The target is an Mtc1 family protein: MSEQWTWTFEDASGAPVTGEPTTTTSFPTQSDAESWFGEVWRELGDAGVAGVTLYRDGVVVYGPMSLEAAP

The starting antibody Fv, numbered sequentially along each chain: VH: QVQLVQSGAEVKKPGSSVKVSCKASGYTFDVAFVSWVRQAPGQGLEYLGYIFHFADSQNYNDKFKGRVTITADKSTSTAYMELSSLRSEDTAVYYCARSEVDENGRPSIVWGQGTMVTVSS VL: DVVMTQSPLSLPVTLGQPASISCRSSQSLVDEYSYSSLYWFQQRPGQSPRRLIYKVSNRDSGVPDRFSGSGSGTDFTLKISRVEAEDVGVYYCMQSLEFPRTFGQGTKLEIK

This is the structural model for those sequences.
């Protein structure tokens, strides 16, 4: 059965962030979701994202995690 | 540009362990997501697993369950793959790889140069 | 594990002629969100692999437009419109729909 892995994105105030690059948010595996994040996390920060949460089929796997704590 | 430099070739006896390092260098570094792949001589590619250091998340191919450990040290910009209980069929070139975005925003993958591990009885 | 099967395994080609490599998966690679999680890699002699194509048809950074990918479901194709000397090497497809990621056996492209 396919799973649905999704990211959600918040700014520093906790409000949702939408638009590029946040438009690619659903993935078939955890590894694909995490690989995508590894590619784009700086662009997310530049777009105002400060916190991210990963879901599997609508259930939190982890997060919110701060992008400002990333190296 | 980011470069991945792996540790040198190793010759090991069956039953021992090997730990291969993969150091990132360049003007921008991150170890957020690093994959490990191997290639036996004259054979194709085989996925070992990955580490997502941002969330302390790892996953390993069940074929290698219990024998492979993948770690990272962000203070040194280095990822590691350790394979234990070595067998002759583990003889291969081991590669690390990391997804990135080039200076124009286009996706790419950076690969290490490979590390030959020879297991001989 | 998803099994990836390539054909042909050996592909001699004349310079300037087209080449086509087939990849078949043991199950559909299309997910609910319109992704076919199919990738193509090139490994030149003595070098590390290089990704050419991501998600069926999208070229990676620096990949010439003579490379194109197509397909859906279980059947996928990599095409090279005009083979050049630098294209010699082994080509692999890979799926990323299910963990672990798995590769085809490889197709060795040679200039005859």
């Amino acid at each position: 059965m396919s799973e649905q892995w999704t990211w959600t994105f918040e700014d520093a105030s906790g409000a949702p962030v939408t638009g590029e690059p946040t438009t690619t948010t659903s993935f078939p595996t955890q590894s694909d979701a995490e690989s995508w994040f590894g590619e784009v996390w700086r662009e997310l920060g530049d777009a105002g994202v400060a916190g991210v949460t990963l879901y599997r089929d609508g259930v939190v796997v982890y997060g919110p995690m701060s992008l400002e704590a990333a190296p | 540009q980011v470069q991945l430099v792996q540790s040198g070739a190793e010759v090991k006896k069956p039953g021992s362990s090997v730990k291969v390092s993969c150091k990132a260098s360049g003007y921008t570094f991150d170890v957020a997501f690093v994959s490990w792949v191997r290639q036996a001589p004259g054979q194709g590619l085989e996925y070992l697993g990955y580490i997502f250091h941002f969330a302390d998340s790892q996953n390993y191919n069940d074929k290698f369950k219990g024998r492979v450990t993948i770690t990272a040290d962000k203070s040194t910009s280095t990822a590691y793959m350790e394979l234990s209980s070595l067998r002759s069929e583990d003889t291969a070139v081991y590669y690390c790889a990391r997804s990135e975005v080039d200076e124009n925003g286009r996706p790419s993958i950076v690969w290490g140069q490979g590390t030959m591990v020879t297991v001989s009885s | 594990d998803v099994v990836m099967t390539q054909s042909p395994l050996s592909l001699p080609v004349t310079l300037g002629q087209p080449a086509s490599i087939s990849c078949r998966s043991s199950q559909s690679l299309v997910d609910e969100y319109s992704y076919s999680s199919l990738y193509w890699f090139q490994q030149r002699p003595g070098q590390s692999p290089r990704r050419l194509i991501y998600k069926v048809s999208n070229r990676d950074s620096g990949v010439p437009d003579r490379f194109s990918g197509s397909g859906s479901g279980t059947d996928f194709t990599l095409k090279i419109s005009r083979v050049e000397a630098e294209d010699v090497g082994v080509y692999y497809c890979m799926q990323s729909l299910e963990f672990p990621r798995t590769f085809g056996q490889g197709t060795k492209l040679e200039i005859k």

All structures and binding changes described here are computed predictions, not measurements.

## Variant 1

Heavy Val31→Met and light Leu29→Phe replace two loop residues that have no stable contact with the target. Modeling suggests that the binder gains affinity, and this variant becomes the reference.

Neither new side chain settles against the target, although light Ser37 gains a hydrogen bond to target Asp32. The benefit may be indirect, through the seating of the loops.

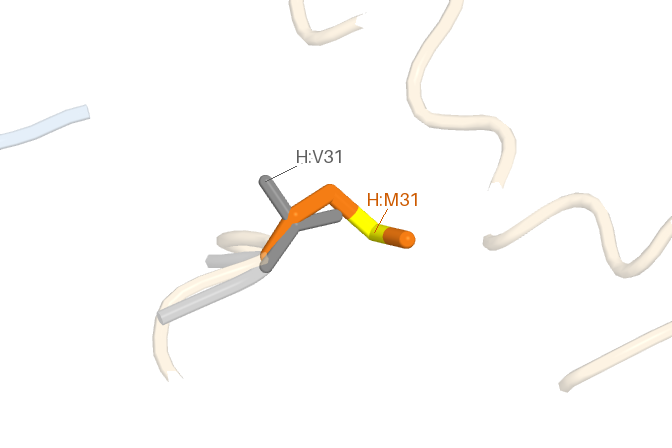
Heavy Val31→Met, with the old side chain gray and the new one orange; target residues, blue in other close-ups, are too distant to appear. Each close-up shows one of several predicted models, with close polar atoms joined by dashes; the text goes by what most predictions agree on, which may be fewer bonds.

## Variant 2

Heavy Ser99→Glu and Glu100→Asp accompany light Gln27→Leu and Asp31→Asn. In CDR-H3, Ser99 hydrogen-bonds to target Ser35 and rests against target Glu39, which Glu100 only grazes. Light Asp31 brushes target Ser2, while light Gln27 has no lasting partner. The model estimates that the substitutions boost binding, and all four enter the reference.

Heavy Glu99 keeps the serine's contacts, despite the like charge of target Glu39. Heavy Asp100 hydrogen-bonds to target Trp41, and heavy Val101 and Pro107 add packing, while heavy Asp30 lets go of target Trp41 and Arg42. A closer fit of CDR-H3 along the target helix may outweigh these costs.

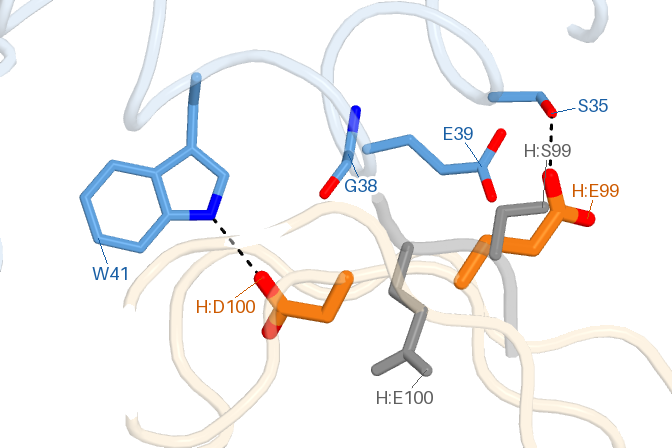
Heavy Ser99→Glu and Glu100→Asp beside target Ser35, Glu39 and Trp41.

## Variant 3

Heavy Met31→Ile and Asp100→Glu alter two partners of target Trp41, one packing against it and the other hydrogen-bonding. The pair is predicted to be strongly detrimental to binding.

Heavy Ile31 touches target Phe37, Trp41 and Ala70, but heavy Glu100 finds no stable partner and heavy Val101 leaves the tryptophan. The longer acid may misplace its carboxylate and loosen CDR-H3.

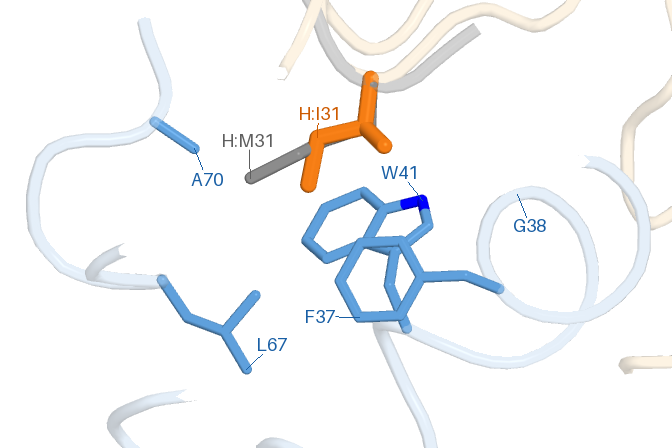
Heavy Met31→Ile near target Phe37, Trp41 and Ala70.

## Variant 4

Heavy Met31→Ala and Asp100→Glu change the same two partners of target Trp41. The predicted verdict is a loss.

Heavy Ala31 reaches target Phe37 and Trp41, while heavy Glu100 lacks the hydrogen bond and merely skims target Gly38. Since the loss is milder than in variant 3, alanine seems better tolerated here than β-branched isoleucine.

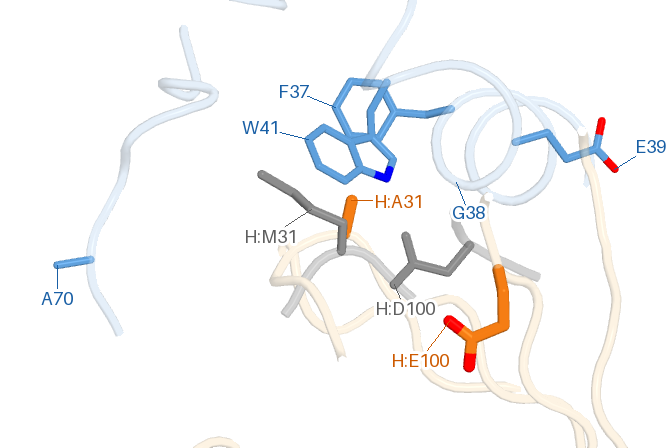
Heavy Met31→Ala and Asp100→Glu with target Phe37, Gly38 and Trp41.

## Variant 5

Heavy Met31→Ile is paired with heavy Ala55→Leu. The methionine lies against target Trp41, and the alanine, in CDR-H2, against target Tyr62. These substitutions are expected to lower affinity sharply.

Both new residues keep those partners, heavy Ile31 adding target Phe37 and heavy Leu55 adding target Glu34. However, light Tyr33 and Ser34 lose hydrogen bonds to the target backbone. Altered heavy-chain packing may shift the target away from CDR-L1.

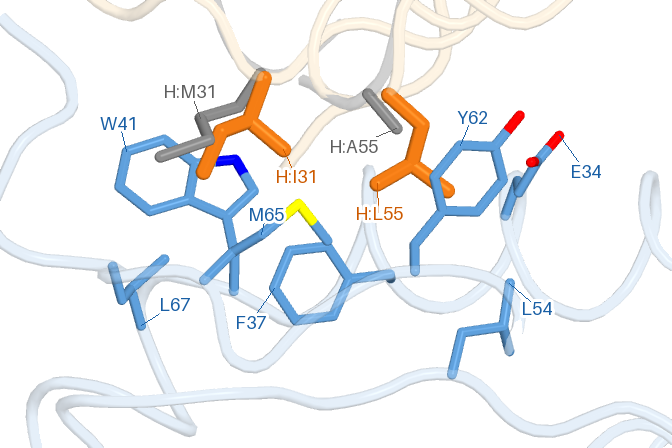
Heavy Met31→Ile and Ala55→Leu among target Glu34, Phe37, Trp41 and Tyr62.

## Variant 6

Heavy Tyr50→Asn, Phe52→Tyr and Ser57→Asp come with light Arg101→Ser. Heavy Tyr50 and Ser57 hydrogen-bond to target Glu34, heavy Phe52 covers target Glu34 and Phe37, and light Arg101 bonds to target Ser35. The variant shows greatly reduced predicted binding.

No reliable binding geometry emerges, so the new contacts are unknown. Placing an acid beside target Glu34 while removing a positive charge plausibly suits this acidic surface poorly.

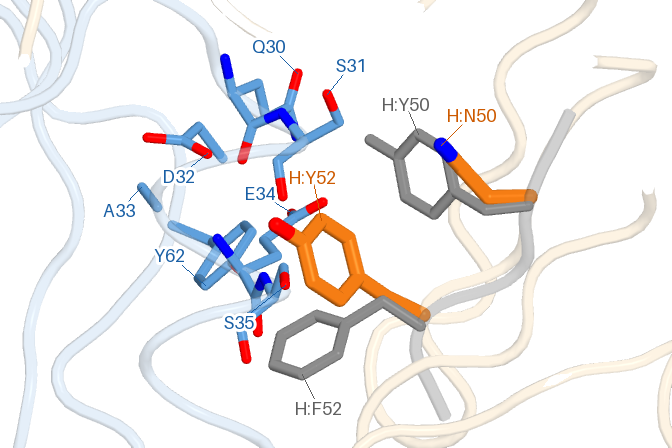
Heavy Phe52→Tyr and Tyr50→Asn, overlaid on the reference pose near target Ser31, Glu34 and Tyr62.

## Variant 7

Heavy Asp100→Met and Val101→Tyr replace an acid bonded to target Trp41 and a valine nestled against target Glu39, Trp41 and Arg42. Modeling suggests that the binder loses much of its affinity.

Heavy Met100 has no consistent contact. Heavy Tyr101 meets target Glu39 and Val40 and hydrogen-bonds to target Glu43. Both positions thus abandon target Trp41, and the new contacts apparently fail to compensate.

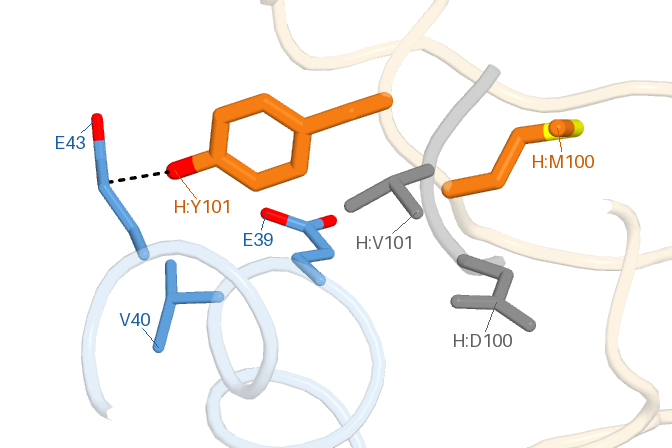
Heavy Val101→Tyr and Asp100→Met near target Glu39, Val40 and Glu43, with the reference binder overlaid on the new pose.

## Variant 8

Heavy Tyr27→Met and Phe33→Trp both fall in CDR-H1. The tyrosine hydrogen-bonds to target Arg42, and the phenylalanine lies on the target helix at Ser31, Glu34 and Ser35. The model estimates that the pair greatly diminishes binding.

Heavy Met27 loses the bond, while heavy Trp33 keeps the same neighbors. Light Ser34 also detaches from target residues 24 to 26, suggesting that the larger ring may disturb the fit across both chains.

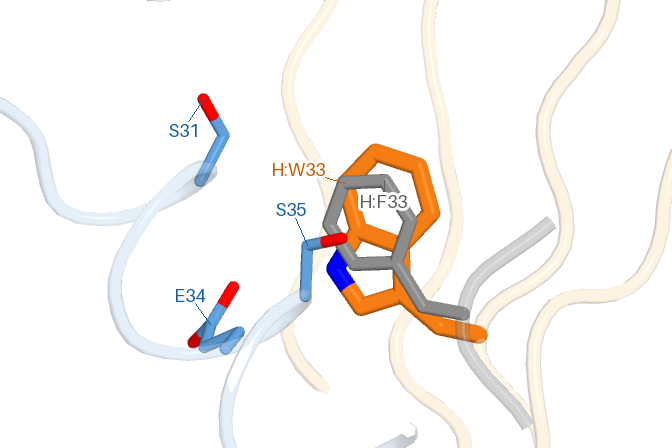
Heavy Phe33→Trp against target Ser31, Glu34 and Ser35.

## Variant 9

Heavy Phe33→His and Ala55→Leu change that same helix contact and the small residue beside target Tyr62. Together they are predicted to be detrimental to binding.

Heavy His33 adds a hydrogen bond to target Ser31, and heavy Leu55 extends to target Glu34 and Met65. Yet heavy Asp100 and Val101 both release target Trp41, so the local gains may come at the expense of CDR-H3.

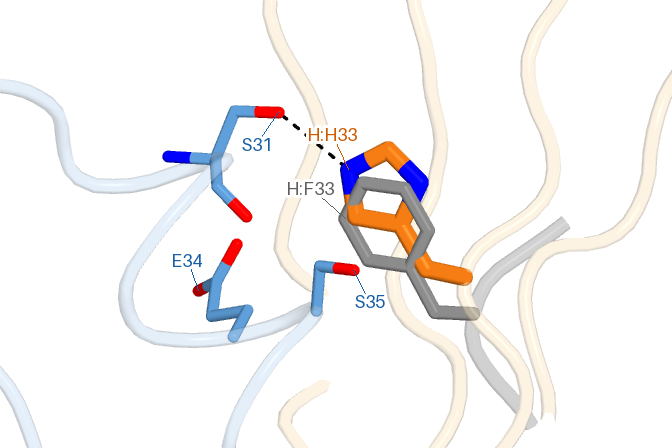
Heavy Phe33→His against target Ser31, Glu34 and Ser35.

## Variant 10

Heavy Phe33→Ile and light Tyr33→Val replace two aromatic rings. The first sits on the target helix; the second covers target Ser26, Phe27 and Pro28 and bonds to the backbone of target Glu3. The substitutions are expected to raise affinity, and both join the reference.

Heavy Ile33 retains target Glu34 and Ser35, and light Val33 preserves the tyrosine's packing without its hydrogen bond. Heavy Thr28, Tyr50 and Phe52 gain packing, and heavy Glu99 no longer crowds target Glu39. Smaller side chains may let the surfaces settle with less repulsion, though neither substitution can be credited alone.

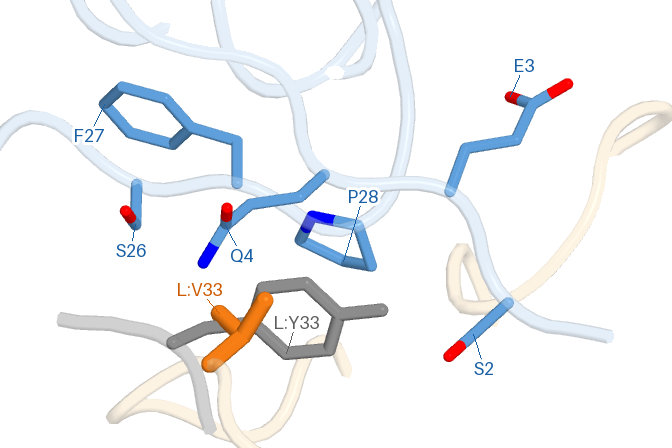
Light Tyr33→Val beside target Glu3, Ser26, Phe27 and Pro28.

## Variant 11

Heavy Met31→Ile and Asp100→Glu recur in the new reference, where the methionine touches target Phe37, Trp41 and Ala70 and the aspartate forms a salt bridge with target Arg42. The computed verdict is a loss.

Heavy Ile31 keeps only target Trp41, and heavy Glu100 forms no bridge. Charge alone seems insufficient at heavy position 100, where side-chain length probably matters too.

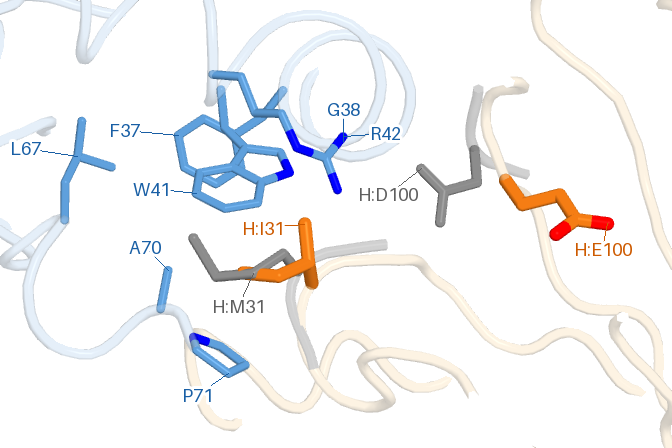
Heavy Met31→Ile and Asp100→Glu with target Phe37, Trp41, Arg42 and Ala70.

## Variant 12

Heavy Tyr50→Leu and Phe54→Tyr alter CDR-H2. Heavy Tyr50 leans on target Ser31 and hydrogen-bonds to target Glu34, while heavy Phe54 contacts target Phe37 and Met65. The variant shows much weaker predicted binding.

Heavy Leu50 cannot donate the bond, although heavy Asn59 supplies one. Heavy Tyr54 bonds to the backbone of target Ser66 but leaves target Phe37. Either lost contact could contribute to the decline.

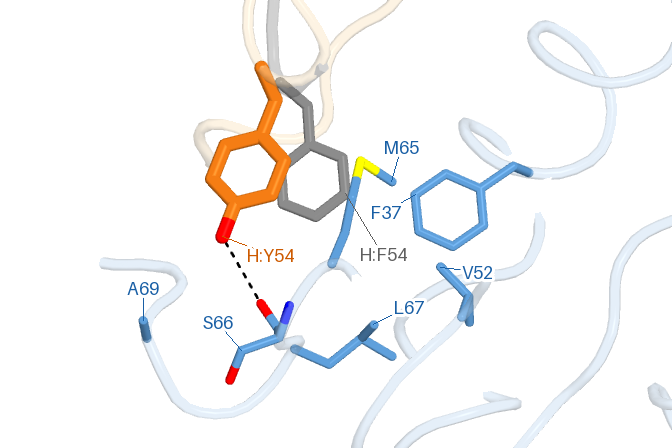
Heavy Phe54→Tyr near target Phe37, Met65 and Ser66.

## Variant 13

Heavy Ile33→Tyr and Phe52→Pro replace two neighbors of target Glu34. The isoleucine also touches target Ser35, and the phenylalanine target Phe37 and Tyr62. Modeling suggests that the binder suffers a large loss of affinity.

The complex cannot be placed with confidence. On chemical grounds, proline removes an aromatic surface and may distort CDR-H2, while tyrosine restores bulk against the helix.

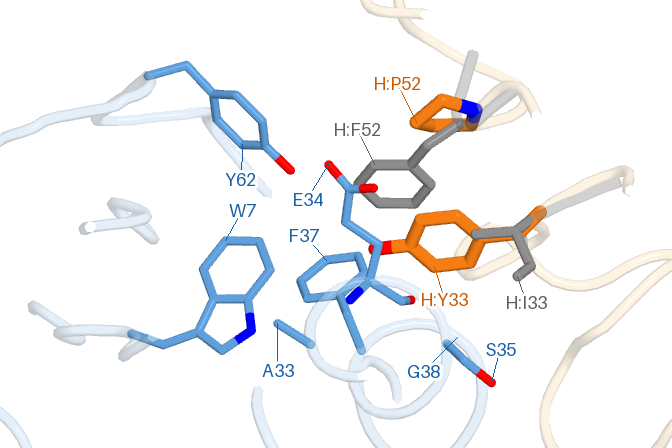
Heavy Ile33→Tyr and Phe52→Pro, overlaid on the reference pose near target Glu34, Ser35, Phe37 and Tyr62.

## Variant 14

Heavy Ser57→Lys and light Tyr35→His change a serine hydrogen-bonded to target Gln30 and Glu34 and a ring resting on target Phe27. The model estimates that they diminish binding severely.

Light His35 keeps its partner, but heavy Lys57 lies against target Tyr62 and makes neither bond. Heavy Asp100 also loses its salt bridge. A short, well-placed hydroxyl may serve this site better than a long side chain of complementary charge.

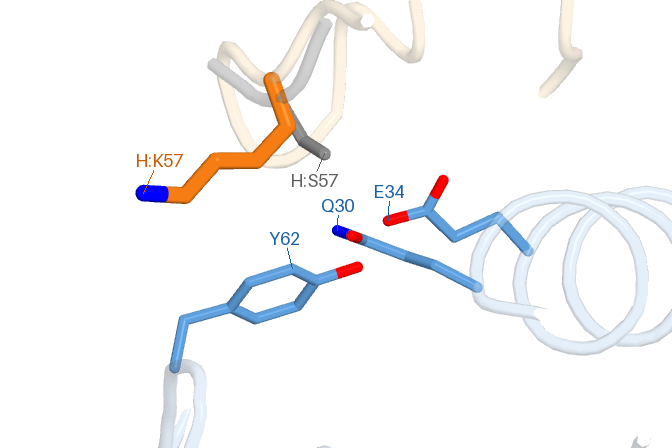
Heavy Ser57→Lys with target Gln30, Glu34 and Tyr62.

## Variant 15

Heavy Phe52→Tyr accompanies light Phe99→Lys. The heavy-chain ring sits among target Glu34, Phe37 and Tyr62, whereas the light-chain ring only grazes target Thr29 and Ser31. The pair is predicted to be highly detrimental to binding.

No dependable structure is available to explain the loss. As in variant 6, a hydroxyl at heavy position 52 may be hard to bury, but that substitution is never tested alone.

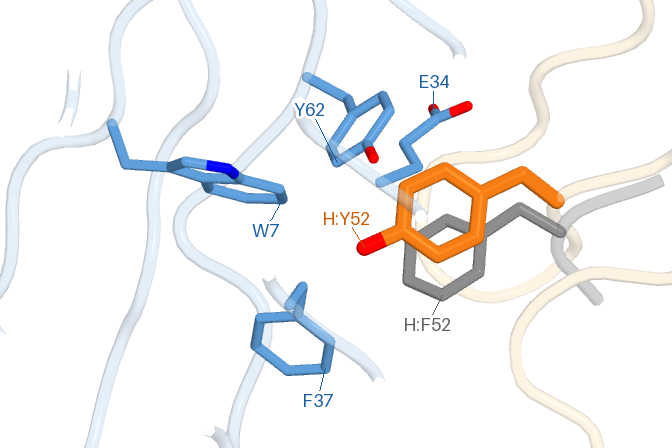
Heavy Phe52→Tyr, overlaid on the reference pose near target Trp7, Glu34, Phe37 and Tyr62.

## What the predictions favor

Variant 10 is the best design, with far better predicted binding than the start. It carries heavy Val31→Met, Phe33→Ile, Ser99→Glu and Glu100→Asp, with light Gln27→Leu, Leu29→Phe, Asp31→Asn and Tyr33→Val.

Its sequence: VH: QVQLVQSGAEVKKPGSSVKVSCKASGYTFDMAIVSWVRQAPGQGLEYLGYIFHFADSQNYNDKFKGRVTITADKSTSTAYMELSSLRSEDTAVYYCAREDVDENGRPSIVWGQGTMVTVSS VL: DVVMTQSPLSLPVTLGQPASISCRSSLSFVNEVSYSSLYWFQQRPGQSPRRLIYKVSNRDSGVPDRFSGSGSGTDFTLKISRVEAEDVGVYYCMQSLEFPRTFGQGTKLEIK

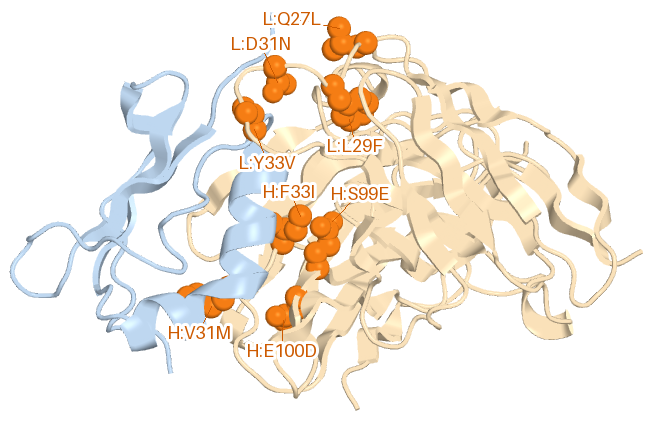
The final complex, with the target pale blue, the binder pale orange and the substituted side chains as orange spheres.

The predictions favor a binder that follows the target helix from Gln30 to Arg42 and satisfies its acids with well-placed donors. Heavy Tyr50 and Ser57 hydrogen-bond to target Glu34, while light Ser37, Tyr39, Ser96 and Arg101 surround target Asp32. In CDR-H3, Glu99 bonds to target Ser35, the short Asp100 pairs with target Arg42, and the compact Val101 rests on target Glu39.

The favored packing is largely nonpolar: phenylalanines at heavy 52 and 54 against target Phe37, Tyr62 and Met65, a flexible methionine at heavy 31 by target Trp41, and a small alanine at heavy 55. Modest aliphatic residues suit position 33 of both chains, with the light one covering target Ser26 to Pro28.

The predictions disfavor variants with larger side chains at heavy 55, 57, 100 or 101, isoleucine at heavy 31, rings at heavy 33, or replacements for the CDR-H2 aromatics. Because every variant combines substitutions, these preferences are inferences. Throughout, added local contacts count for little when the neighboring loops lose their hold.